Fitting a minibinder to a DUF192 protein

How can a small protein hold a surface that mixes greasy rings, positive charges and exposed backbone? The rings invite nonpolar cover, while the charges and backbone need polar partners to replace the water they lose. That is the problem posed by a DUF192 domain-containing protein from a Bdellovibrionales bacterium.

Target sequence: MKLINQTRNNTICENVIEATSLFDRARGLLGYQSLTSDSTMWIAKCNSIHTWFMKFPIDVVFVDRGLVVKKVITNLRPWRITFPVWSADSVFEFNAGIAKNQNIQPGDQLYVGR

Starting binder: DPLFALGLILAMAELSEEQRAFIIRKLRYYKRKNAGESEDEDPDVVYMNEEDAEEFVAEFLQQ

Every structure and outcome here comes from computer prediction, with no laboratory measurement behind it. The binder has an opening loop and two helices, with a short strand between the helices. Each variant is built on, and compared with, the best design so far, called the reference. Replacements are always in the binder, and the residues they touch are the target's.

What does L3K+F4R+E39D+E50F do? Binder Phe4 lies against target Phe23, Ala26 and Arg27. Leu3 touches Phe53, Glu50 meets Phe53 and Trp79, and Glu39 grazes Arg77.

Prediction: Binding is about the same, so the start remains the reference. Arg4 leaves the target, Asp39 forms a salt bridge with Arg77, and positions 3 and 50 keep their partners. Gains and losses may cancel.

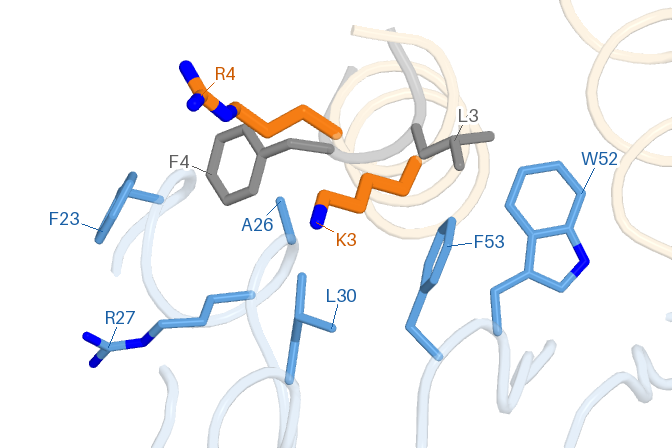
L3K+F4R near target Phe23, Ala26, Arg27 and Phe53, with old side chains gray, new ones orange and target residues blue. Throughout, dashed lines are the polar contacts of just the one model drawn; a bond that most other predictions lack is treated as absent in the text.

How about A5P+I9S+E18R+E50Q? Of these binder residues, only Glu50 has lasting partners, target Phe53 and Trp79.

Prediction: This variant is predicted to bind better and becomes the reference. Ser9 hydrogen-bonds to the backbone of target Arg25 and touches Cys46, Pro5 brushes Ala26, and Arg18 stays clear. Gln50 meets the same rings without a charge, which may make it cheaper to bury. Proline may also steady the loop, but no replacement can be credited alone.

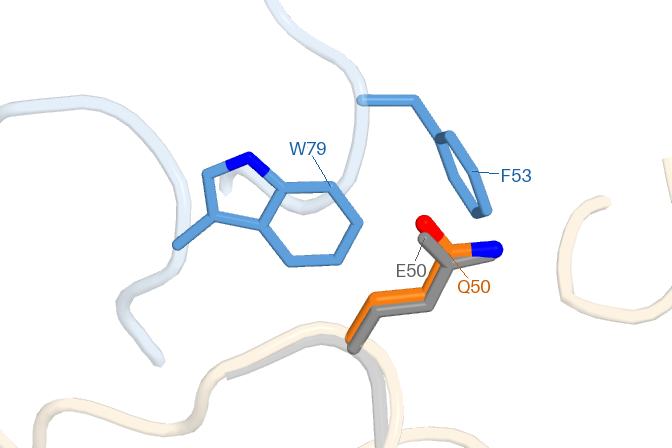
E50Q beside target Phe53 and Trp79.

What follows from G36E+E54Q+F56L? Binder Phe56, in the second helix, rests on target Trp52, while Gly36 and Glu54 have no regular partner.

Prediction: Binding hardly changes, and the reference stays. Leu56 only skims Trp52, and the other new residues stay off the target. A full ring contact at position 56 seems dispensable.

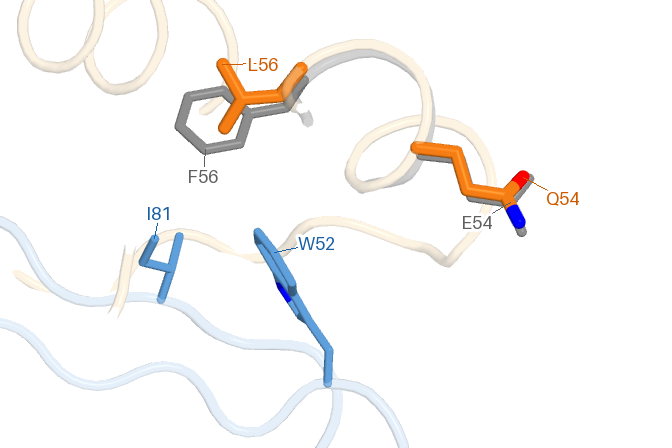
F56L+E54Q with target Trp52 and Ile81.

Consider L8A+D40W+V46A: what happens? Binder Leu8 makes backbone hydrogen bonds with target Ala26 and His50 and nestles among Gly28, Leu29 and Met54. Asp40 pairs with Arg77 and Arg80. Val46, in the strand, bonds to the Ile81 backbone and touches Phe83.

Prediction: The complex is about as stable, and the reference is kept. The alanines retain backbone bonds to His50 and Ile81, which may matter more than the lost bulk. Trp40 finds no partner, but binder Glu41 picks up target Arg80.

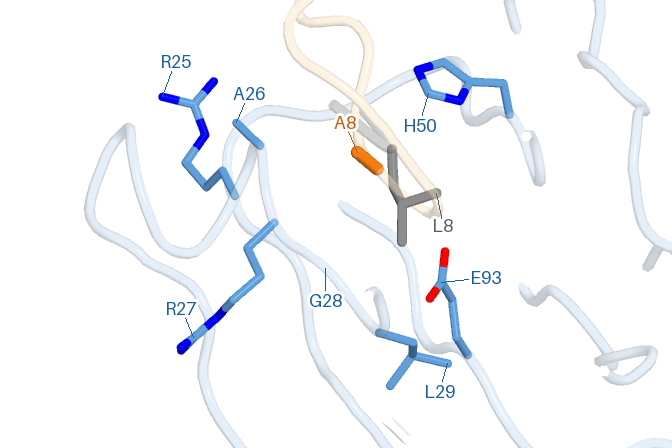
L8A among target Ala26, Gly28, Leu29 and His50.

And L8Y+L27F+V57I? Besides Leu8 in its niche, this changes binder Leu27, which lies on target Ile81 and Phe83, and Val57, which touches Trp52.

Prediction: Binding is weaker, so the reference stands. Tyr8 touches Arg27, Gly28 and His50 but lacks leucine's backbone bonds. Phe27 spreads onto Thr82 and Pro84, and Ile57 stays on Trp52. The added rings may be too bulky to let the binder's loop settle.

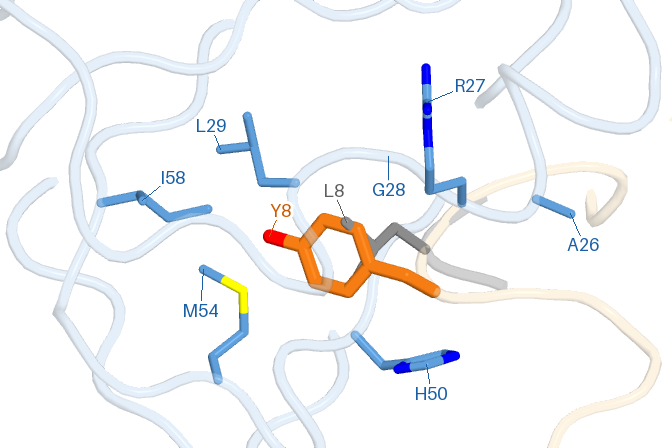
L8Y near target Ala26, Arg27, Gly28 and His50.

Where does D1E+L27Y+Y47I lead? Binder Asp1 touches target Phe53, Leu27 covers Ile81 and Phe83, and Tyr47 lies along Trp79 and Arg80.

Prediction: The variant is predicted to bind much worse and is dropped. Glu1 loses Phe53, Tyr27 trades Ile81 for Thr82, and Ile47 no longer reaches Trp79. Both rings tried at position 27 accompany losses, suggesting that leucine fits better, though uncovering Trp79 could matter as much.

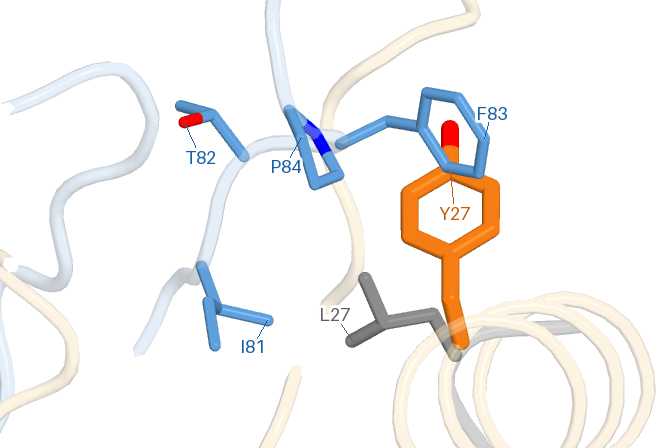
L27Y beside target Ile81, Thr82, Phe83 and Pro84.

What comes of I24R+D42T+M48L? Binder Ile24 sits on target Pro84 and Trp86. Asp42 forms a salt bridge with Lys71 and touches Ile73. Met48 contacts Trp52 and Ile81 and bonds to the Trp79 backbone.

Prediction: These replacements greatly destabilize the modelled complex, and the reference holds. Arg24 keeps only Trp86, Thr42 lets go, and Leu48 loses Ile81. The missing charge pair may contribute, as may a branched leucine's shorter reach compared with methionine.

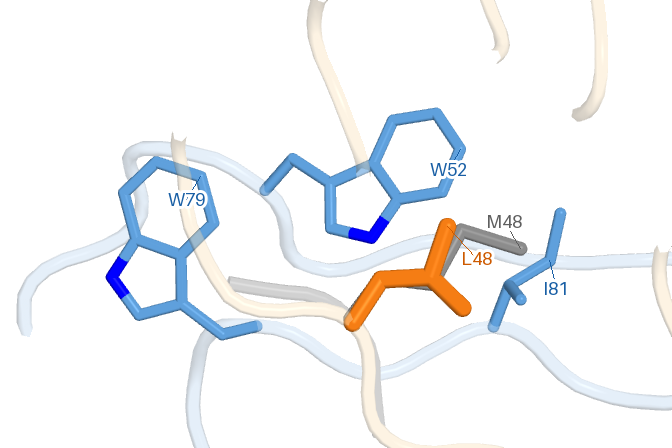
M48L with target Trp52, Trp79 and Ile81.

How does D1Q+E14D+V46R+Q50E fare? Binder Asp1 touches target Phe53, Glu14 pairs with Arg25, Val46 meets Ile81 and Phe83, and Gln50 lies on Phe53 and Trp79.

Prediction: Binding is far weaker, and the variant is set aside. Gln1 only grazes Leu30, while Asp14 and Glu50 keep their partners. Arg46 retains the backbone bond but leaves Phe83. Since alanine is tolerated there, a long charged side chain beside a greasy patch is suspect. The restored charge at position 50 may also cost something.

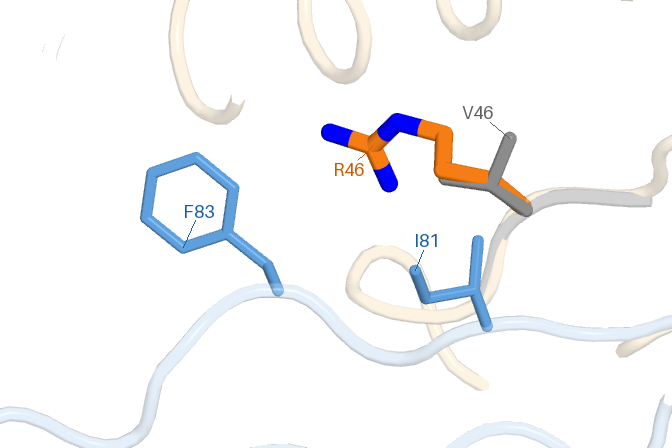
V46R beside target Ile81 and Phe83.

What would you expect of G7S+S9L+Q62A? Binder Gly7 hydrogen-bonds through its backbone to target His50, Ser9 engages Arg25 and Cys46, and Gln62 is free.

Prediction: There is no clear change in binding, and the reference carries on. Ser7 bonds to His50 and touches Ala26, while Leu9 and Ala62 make no lasting contact. Ser9's hydrogen bond thus looks expendable, at least here.

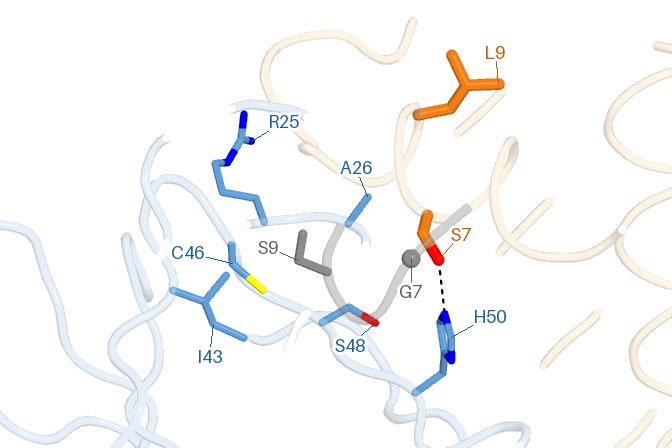
G7S+S9L near target Arg25, Ala26, Cys46 and His50.

What about G7R+E14R+I24H+E39G? Binder Gly7 bonds to target His50, Glu14 pairs with Arg25, Ile24 covers Pro84 and Trp86, and Glu39 grazes Arg77.

Prediction: Binding stays roughly level, leaving the reference in place. The binder sits differently: both new arginines are off the target, His24 meets Phe83, and Gly39 still brushes Arg77. Fresh contacts from the binder's opening loop to target Trp52 and Phe53 may compensate.

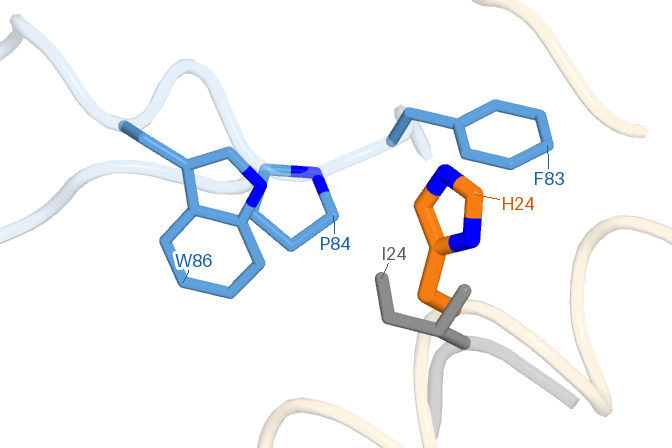
I24H with target Phe83, Pro84 and Trp86.

What is the effect of S9L+M12A+R20K? Binder Ser9 engages target Arg25 and Cys46, Met12 touches Asn47, Pro84 and Trp86, and Arg20 just reaches Trp86.

Prediction: The variant is expected to bind about equally well, and the reference is unchanged. Leu9 and Ala12 are disengaged, while Lys20 settles against Trp86, perhaps standing in for the methionine.

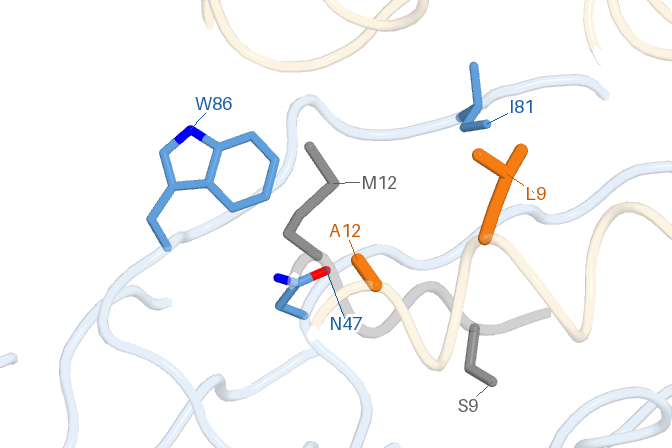
S9L+M12A near target Asn47, Ile81 and Trp86, with the old binder overlaid on the new pose.

How does the complex respond to D1P+R32E+D40G? Binder Asp1 touches target Phe53, Arg32 has no partner, and Asp40 forms salt bridges with Arg77 and Arg80.

Prediction: Binding is stronger, and this becomes the reference. None of the new residues holds the target, so the direct contacts do not explain the gain. Nearby, binder Glu41 pairs with target Arg80, and the backbone of binder Glu37 bonds to it too. Glycine's flexibility may help this arrangement, but its effect is not isolated.

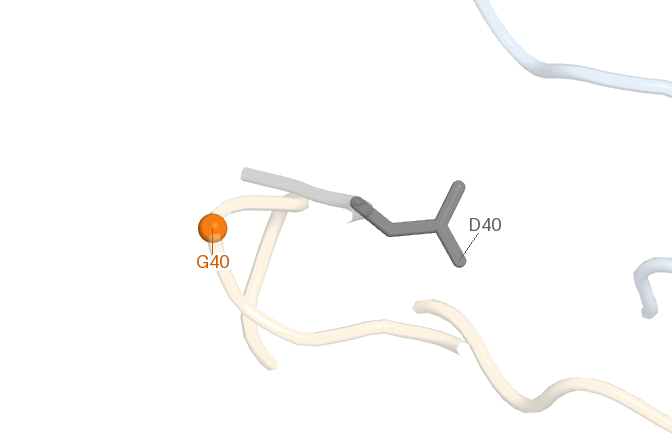
D40G, with the old binder overlaid on the new pose and no target residue close enough to draw.

What happens with L6V+M12L+D42Q+Y47I? Binder Leu6 bonds to the backbone of target Ala26 and touches Leu30 and His50. Met12 covers Pro84 and Trp86, Asp42 holds Lys71 and Ile73, and Tyr47 lies along Trp79 and Arg80.

Prediction: This variant is predicted to bind worse and is not kept. Val6 retains only His50, Leu12 disengages, Gln42 bonds to the Thr74 backbone instead, and Ile47 again misses Trp79. Losses now recur at positions 42 and 47, suggesting that the charge and the ring are useful, though neither is tested alone.

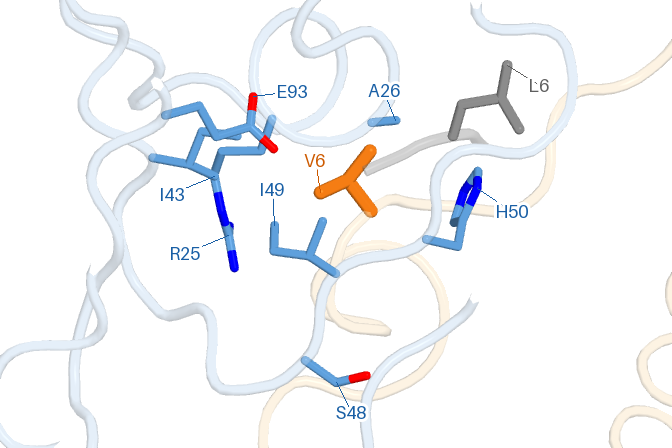
L6V near target Arg25, Ala26 and His50, with the old binder overlaid on the new pose.

Where does L10H+E41Q+Q50V+A53W leave us? Binder Leu10 contacts target Asn47 and Ser48, Glu41 pairs with Arg77 and Arg80, Gln50 meets Phe53 and Trp79, and Ala53 sits against Trp52.

Prediction: Binding weakens sharply, so the reference remains. The binder repositions, with His10 at Leu22, Gln41 merely brushing the arginines, and Val50 exchanging Phe53 for Trp52. Binder Trp53 reaches target Trp52 and Ile81, while binder Met48 loses its packing against Trp52. Crowding and the lost charge are both plausible causes.

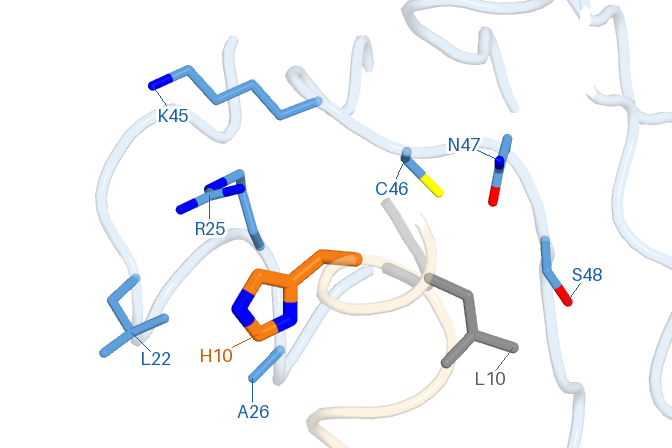
L10H near target Leu22, Asn47 and Ser48.

And F4S+L10K+D52E? Binder Leu10 holds target Asn47 and Ser48, while Phe4 and Asp52 have no regular contact in this reference.

Prediction: Binding is essentially unchanged, as is the reference. Ser4 skims Ala26, and Lys10 and Glu52 stay clear. Leu10's contacts appear optional, which points toward the other replacements in the His10 variant.

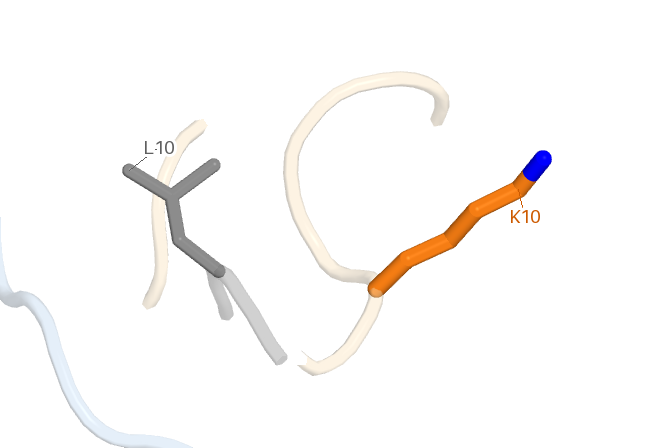
L10K, with the old binder overlaid on the new pose and no target residue near enough to show.

What do you make of L6V+E37D+E41L? Binder Leu6 engages target Ala26, Leu30 and His50, the Glu37 backbone bonds to Arg80, and Glu41 pairs with Arg77 and Arg80.

Prediction: The replacements destabilize the computed complex and are not carried forward. The binder moves, Val6 touches only Ala26, Asp37 detaches, and Leu41 grazes Arg80. Both variants with Val6 lose ground, as do both that neutralize Glu41, so leucine's reach and glutamate's charge may each matter.

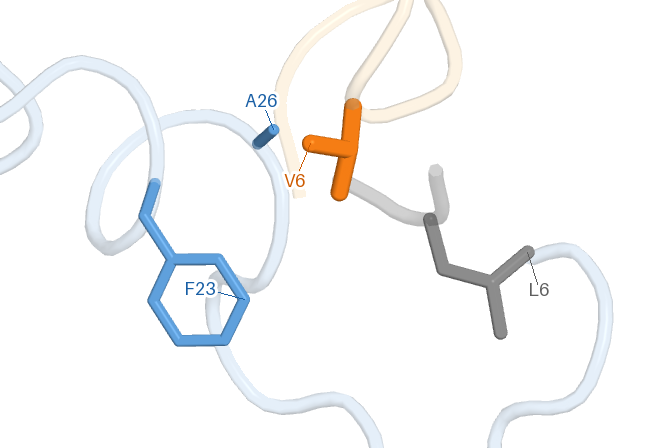
L6V beside target Phe23 and Ala26.

The best design overall combines A5P+I9S+E18R+E50Q with D1P+R32E+D40G. It is predicted to bind better than the start, with a confidently modelled interface.

Final binder: PPLFPLGLSLAMAELSERQRAFIIRKLRYYKEKNAGESEGEDPDVVYMNQEDAEEFVAEFLQQ

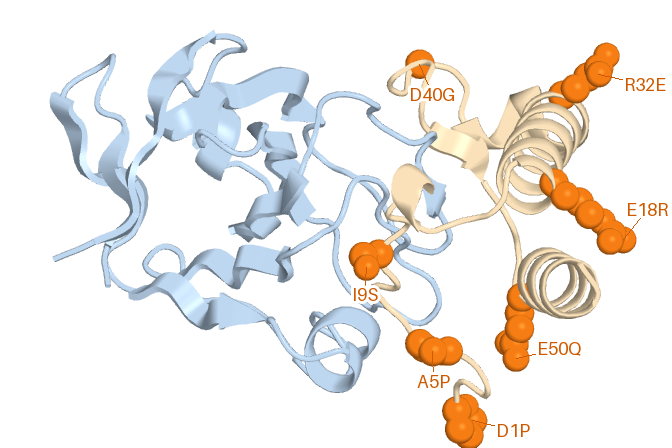
The whole final complex, with the target pale blue, the binder pale orange and side chains that differ from the start as orange spheres.

What, then, does this target want? With the caution that replacements always come in groups, the predictions favor backbone pairing from binder Asp44, Val46 and Met48 to target Phe83, Ile81 and Trp79. Around that strand they favor fitted nonpolar cover: Leu27 on target Ile81 and Phe83, Met48 on Trp52 and Ile81, and the Tyr47 ring on Trp79. Neutral Gln50 appears to suit target Phe53 and Trp79.

They also favor acidic side chains at binder positions 41 and 42, facing target Arg77, Arg80 and Lys71, and an opening loop that keeps Leu6 and its backbone bonds near target Ala26 and His50. Binder positions 4, 9, 10 and 56 look more forgiving. The changes to avoid, by these predictions, are rings at positions 8, 27 and 53, arginine at 46, valine at 6, isoleucine at 47, and loss of the negative charge at 41 or 42.